Biochemist: The target is phosphoglycerate kinase from Chelativorans: MKHAQPAPADIAGLTVLVRAVLDCSNKDGLAGLLSGLADCNARVVVMSAIGAPGGEFNPTLSLKRFVSPLAQATGKSVHFVPDCVGAVAEIGVGMAPFGDLVLLENLAFHKGETSGDRTFAIRLSVLGDIYLDATEDMLDDVSASVSVLPSLMPGLAGVPVSRQPQKEV

The starting minibinder is: SLAERREKIKALLERFLERYREFREKHPGYDFREVDRKKERLEDLLKKDLAKASEEEWEELREAFLEMALAIAEALQ

The two are predicted to dock like this:
């Protein structure tokens, strides 16, 4: 996969898949990044993995609880989709307005995320047009969404990751 | 086009409903009453011509779908 990325002004009407870390202390930088993408009239799909649920649904690890804080921090509507792949995800993303955020359910509820499974990454890739890794320097991660998905999609050029380089938390 | 995108979504919604009916039949031990209520609303909204639906009608359909999807997730817990 090439490193070349489209310019930010070219994302209007596109769906941007953003791999983010939601369970860290520095959410202001992420909020600025997400709201900036939405201001360009992109549909912004936020993907995250929390905990170690072993590829199974665990209600205590559901990302639904991040809907309110993410909406408050970004000033955008956030639409929760209760899966991250398959028909539920494809319909949920496809129906969301451009300029809004979509928050997918915990990627780790699928074993393919933790195992770095290429088929799982392909299933994520069909949800959007462009990939943005907003996890740089925060995770030593071999997951499908971080290590495989970037090779399957165009990346987004010129959008700064709002966090300074640091070791994992 | 908008009409083409909406027709694709309609086909996905119809497939989603078919898969739910199959799942429901195979798993009689779950309580589907809340899901069935949400499904009924979604099906009613799907009777409209989606290619010509207003933005408000489209949003109502989206909300009905997401409510059903969430109800399924909750019923399986």
């Amino acid at each position: 996969m090439k490193h070349a990325q489209p310019a930010p002004a070219d994302i209007a009407g596109l769906t941007v898949l953003v791999r983010a870390v939601l369970d860290c202390s520095n959410k202001d930088g992420l909020a600025g990044l997400l709201s900036g993408l939405a201001d360009c009239n992109a549909r912004v799909v936020v993907m995250s993995a929390i905990g170690a649920p072993g590829g199974e649904f665990n209600p205590t690890l559901s990302l639904k609880r991040f809907v309110s804080p993410l909406a408050q921090a970004t000033g955008k509507s956030v639409h929760f989709v209760p899966d991250c792949v398959g028909a539920v995800a494809e319909i949920g993303v496809g129906m969301a307005p451009f300029g809004d955020l979509v928050l997918l359910e915990n990627l780790a509820f699928h074993k393919g995320e933790t195992s770095g499974d290429r088929t799982f990454a392909i299933r994520l890739s069909v949800l959007g047009d462009i990939y943005l890794d907003a996890t740089e320097d925060m995770l030593d991660d071999v997951s499908a969404s971080v290590s495989v998905l970037p090779s399957l999609m165009p990346g987004l050029a010129g959008v700064p990751v709002s966090r300074q380089p640091q070791k994992e938390v | 086009s908008l009409a083409e995108r909406r027709e694709k979504i309609k086909a996905l919604l119809e497939r989603f409903l078919e898969r739910y009916r199959e799942f429901r039949e195979k798993h009689p031990g779950y309580d589907f009453r809340e899901v069935d209520r949400k499904k009924e609303r979604l099906e009613d909204l799907l009777k409209k011509d989606l290619a010509k639906a207003s933005e408000e009608e489209w949003e109502e359909l989206r909300e009905a779908f997401l409510e059903m999807a969430l109800a399924i997730a909750e019923a399986l817990q």

Structural biologist: All structures and binding effects here are computed predictions, not experimental findings.

Biochemist: What is the expected outcome of mutating binder leucine 12 to methionine and leucine 13 to arginine?

Structural biologist: Probably much diminished binding, so the starting design remains the incumbent. Both leucines sit in helix 1 against target Ile91, and the mutant cannot be placed reliably. A charge beside that greasy side chain may be costly, but the two mutations aren't separated.

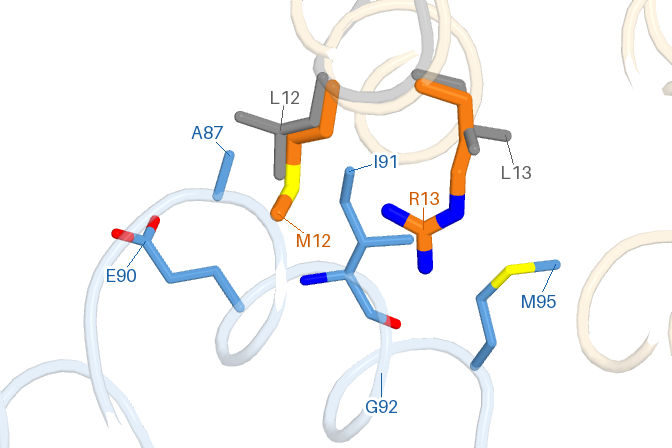
Leucine 12 to methionine and leucine 13 to arginine, laid onto the earlier pose near target Ile91 and Met95, with old side chains gray, new ones orange and target residues blue. Dashes in these pictures mark polar contacts in a single prediction; the text counts only contacts that most of the models share.

Biochemist: Do tryptophan 58 to phenylalanine and leucine 61 to tryptophan make the binder stickier?

Structural biologist: No, it is predicted to be far less sticky. Both original helix 3 residues rest on target Met95, which their replacements only graze. Helix 1 gains contacts, but helix 3 also loses target Pro82 and Lys64, suggesting that the redistributed bulk shifts the binder.

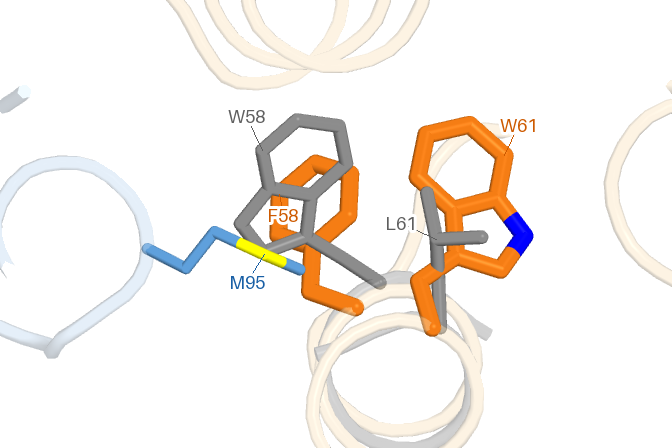
Tryptophan 58 to phenylalanine and leucine 61 to tryptophan, beside target Met95.

Biochemist: Should I expect leucine 66 to arginine and alanine 69 to valine to leave binding intact, or change it?

Structural biologist: Expect a large change for the worse. In helix 3, Leu66 skims the target and Arg66 finds no stable partner. Val69 keeps target Pro82 and adds Val88, but binder Phe16 and Phe65 lose Val88, so the valine may crowd them out.

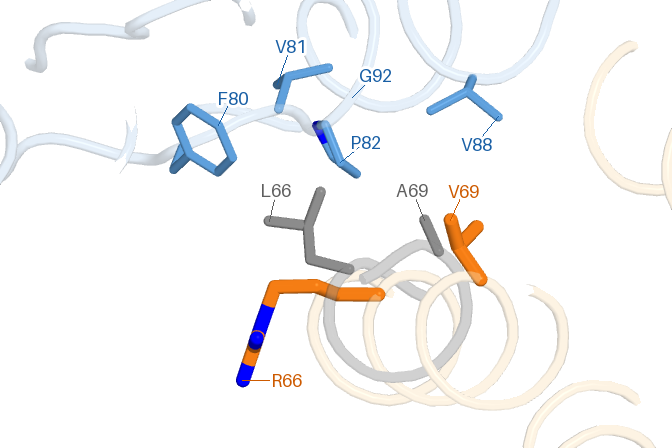
Leucine 66 to arginine and alanine 69 to valine, near target Phe80, Pro82 and Val88.

Biochemist: Do alanine 69 to leucine and glutamine 77 to asparagine give the target a stronger partner than the incumbent?

Structural biologist: No, a much weaker one, by prediction. Originally Ala69 meets target Pro82, and the terminal Gln77 meets target Phe57. The mutant has no dependable placement, so crowding by leucine is only a guess.

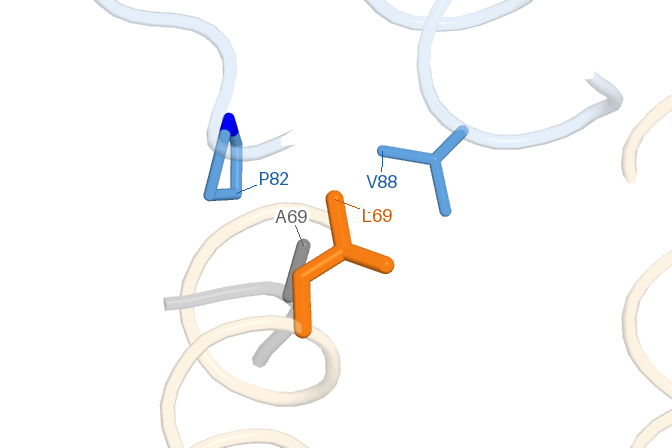
Alanine 69 to leucine, near target Pro82 and Val88.

Biochemist: What should I expect from leucine 12 to tyrosine and leucine 13 to phenylalanine?

Structural biologist: Sharply diminished predicted binding, with no trustworthy bound arrangement. Two aromatic rings may not fit where the leucines meet target Ile91.

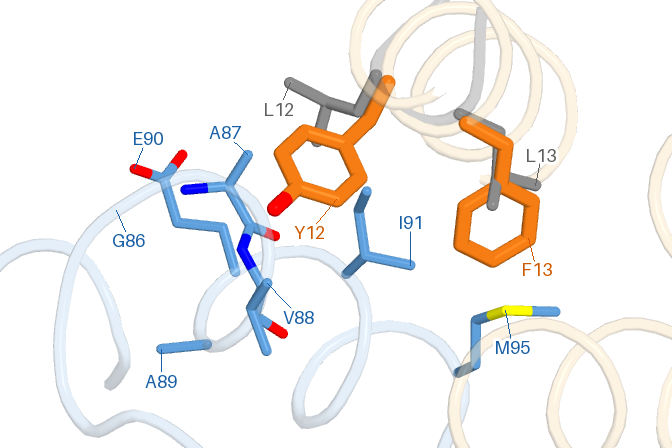
Leucine 12 to tyrosine and leucine 13 to phenylalanine, laid onto the earlier pose near target Glu90, Ile91 and Met95.

Biochemist: Do leucine 70 to tyrosine and alanine 73 to arginine make it stickier?

Structural biologist: Yes, stickier in the model, and this mutant becomes the incumbent. In helix 3, Tyr70 keeps leucine's contact with target Lys64 and adds Phe80 and Pro82, both good surfaces for a ring. Ala73 hardly reaches the target, whereas Arg73 lies against its Phe57, hydrogen-bonds to its Pro82 backbone and forms a salt bridge with its Glu105. Either mutation could carry the gain.

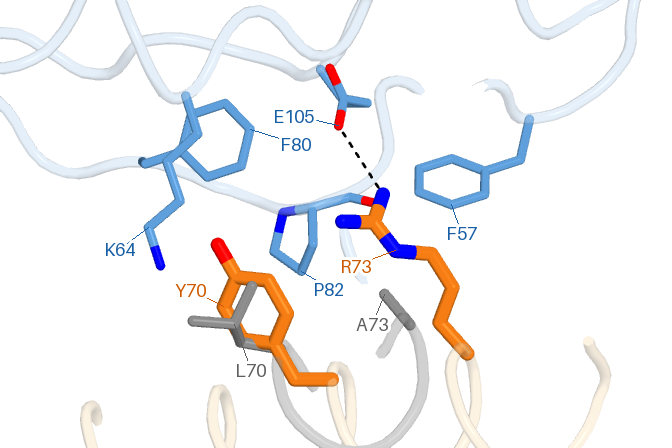
Leucine 70 to tyrosine and alanine 73 to arginine, with target Phe57, Lys64, Phe80, Pro82 and Glu105.

Biochemist: Do leucine 66 to serine and arginine 73 to leucine leave binding intact, or change it?

Structural biologist: They change predicted binding greatly, for the worse. Position 66 only brushes the target either way, while Leu73 gives up the salt bridge, the hydrogen bond and target Phe57. Those losses may matter, but serine could also destabilize the helix.

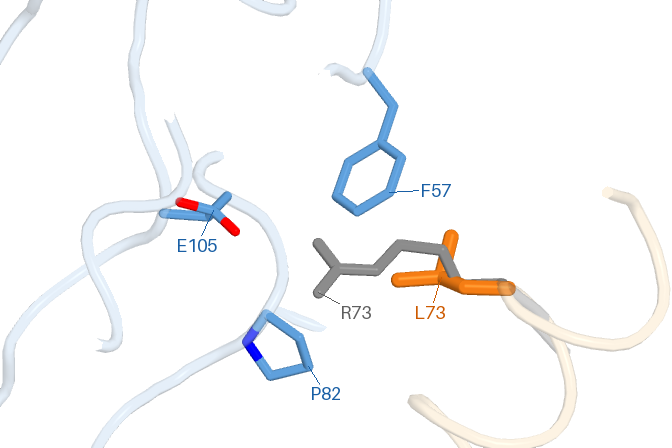
Arginine 73 to leucine, near target Phe57, Pro82 and Glu105.

Biochemist: Do isoleucine 9 to valine and tyrosine 70 to tryptophan make a stronger partner?

Structural biologist: No, a far weaker one is predicted. Val9, in helix 1, keeps isoleucine's contacts with target Gly94 and Met95. Trp70 holds target Phe80 and Pro82 but loses Lys64. The larger ring may fit poorly, or the smaller valine may pack less snugly.

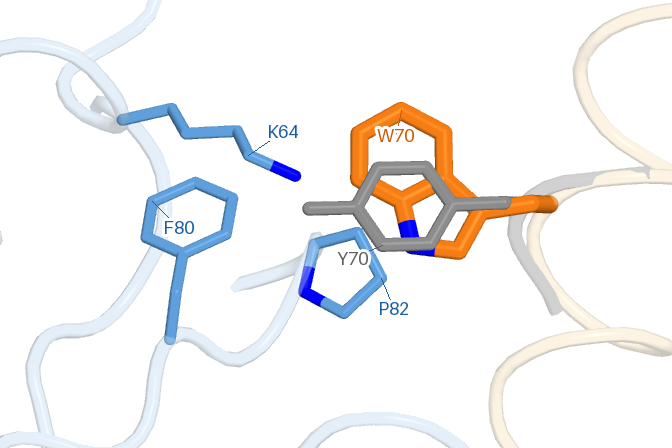
Tyrosine 70 to tryptophan, near target Lys64, Phe80 and Pro82.

Biochemist: What is the expected outcome of leucine 12 to glutamine and arginine 73 to valine?

Structural biologist: Probably about unchanged binding, so the incumbent stays. Gln12 still touches target Ile91. Val73 keeps target Phe57 but loses both polar interactions, while binder Ala69 regains target Pro82. The salt bridge therefore seems dispensable, at least in this pairing.

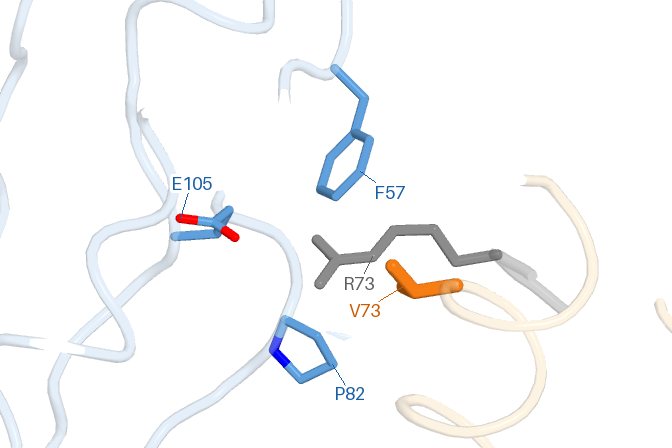
Arginine 73 to valine, near target Phe57, Pro82 and Glu105.

Biochemist: Is the binder stickier with phenylalanine 65 to histidine and glutamine 77 to methionine?

Structural biologist: No, much less sticky, as modelled. Phe65, in helix 3, covers target Val88 and Ile91, but histidine keeps only Ile91. Met77 retains target Phe57 and adds Pro59, so I suspect the smaller, more polar ring on that hydrophobic patch.

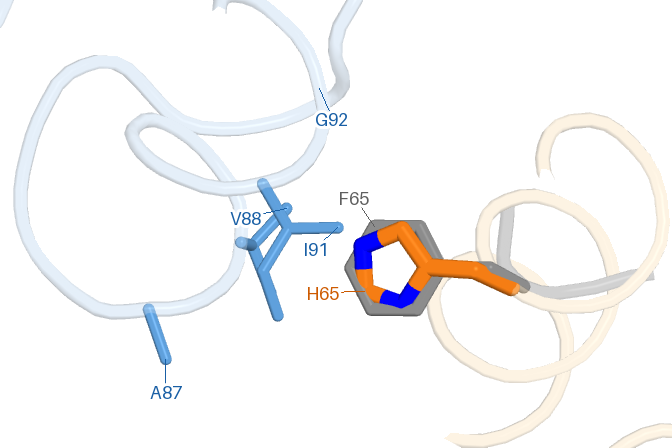
Phenylalanine 65 to histidine, near target Val88 and Ile91.

Biochemist: Should arginine 5 to glutamate and tyrosine 70 to isoleucine preserve binding, or change it?

Structural biologist: They leave predicted binding roughly intact, and neither is kept. Arg5, in helix 1, only grazes target Phe98, and glutamate makes no lasting contact. Ile70 keeps just target Pro82, but binder Leu66 now meets target Val81, perhaps compensating.

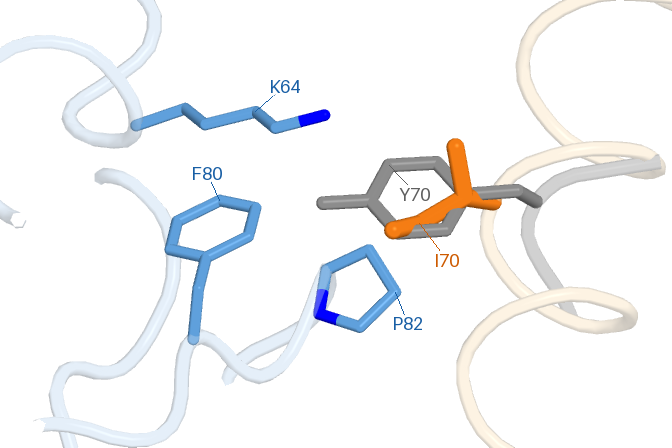
Tyrosine 70 to isoleucine, near target Lys64, Phe80 and Pro82.

Biochemist: Does the target get a stronger partner from alanine 69 to leucine and tyrosine 70 to phenylalanine?

Structural biologist: No, a much weaker one in the prediction. Phe70 preserves tyrosine's contacts. Leu69 adds target Pro82 to alanine's contact with Val88, while binder Phe65 loses Val88. That again suggests crowding at position 69.

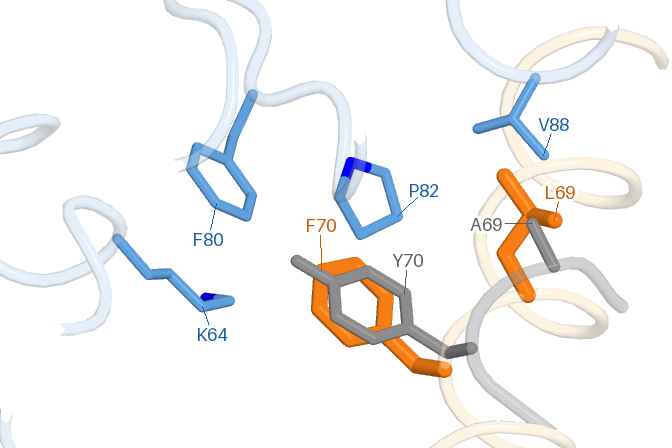
Alanine 69 to leucine and tyrosine 70 to phenylalanine, with target Lys64, Phe80, Pro82 and Val88.

Biochemist: What outcome is expected for leucine 12 to phenylalanine and phenylalanine 16 to glutamine?

Structural biologist: Greatly diminished computed binding. Both original helix 1 residues lean on target Ile91, and the mutant has no convincing placement. Added bulk at 12 or lost hydrophobic surface at 16 could be responsible.

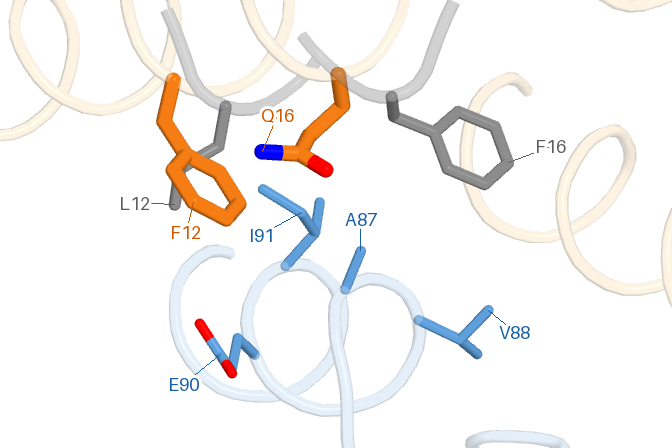
Leucine 12 to phenylalanine and phenylalanine 16 to glutamine, near target Val88, Glu90 and Ile91.

Biochemist: Do leucine 13 to phenylalanine and arginine 73 to threonine make it stickier?

Structural biologist: No, less sticky, the model says. Phe13 keeps target Ile91 and adds Met95, but Thr73 loses target Phe57 and both polar interactions. The losses may outweigh the gain, though the ring could carry its own cost.

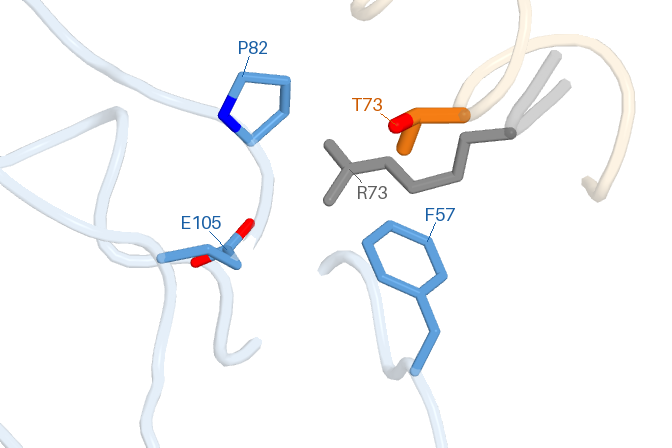
Arginine 73 to threonine, near target Phe57, Pro82 and Glu105.

Biochemist: Should I expect leucine 12 to methionine and tyrosine 70 to phenylalanine to leave binding intact, or change it?

Structural biologist: Expect a change for the better, and both are kept. Flexible Met12 retains target Ile91 and also reaches Glu90. Phe70 still meets target Lys64, Phe80 and Pro82, so the hydroxyl looks unnecessary. Neither earns sole credit, but their success here casts suspicion on their earlier companions, binder Arg13 and Leu69.

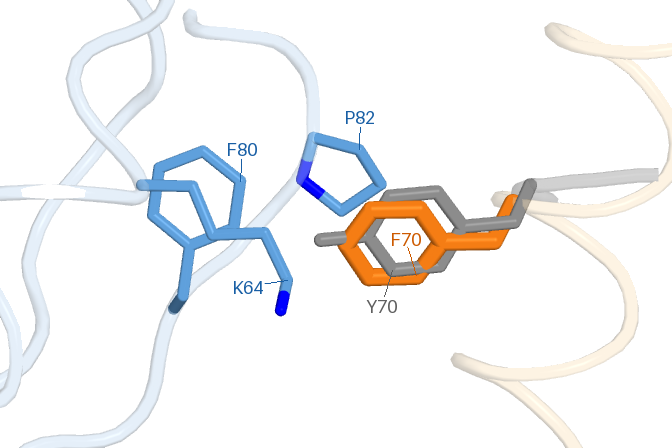
Tyrosine 70 to phenylalanine, near target Lys64, Phe80 and Pro82.

Biochemist: Which design comes out best overall?

Structural biologist: The predictions favor the starting binder with Met12, Phe70 and Arg73: SLAERREKIKAMLERFLERYREFREKHPGYDFREVDRKKERLEDLLKKDLAKASEEEWEELREAFLEMAFAIREALQ

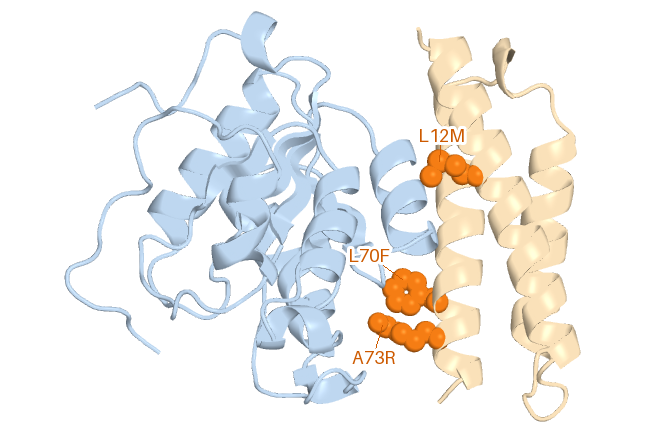
The final complex, target pale blue and binder pale orange, with side chains that differ from the start as orange spheres.

Biochemist: What does this target want from a binder?

Structural biologist: The predictions favor hydrophobic cover over target Val88, Ile91 and Met95, supplied by binder Ile9, Met12, Leu13, Phe16, Trp58, Leu61 and Phe65, with binder Arg62 hydrogen-bonding to target His79. At binder position 70, they favor phenylalanine or tyrosine across target Lys64, Phe80 and Pro82. At 73, they favor arginine reaching target Phe57 and Glu105. Still, isoleucine at 70 and valine at 73 each hold level in one pairing.

They disfavor mutants that enlarge binder Ala69, put rings at 12 or 13, charge position 13, make 16 or 65 polar, or rearrange the bulk at 58 and 61. Every mutant carries two mutations, so each warning about a single position is an inference.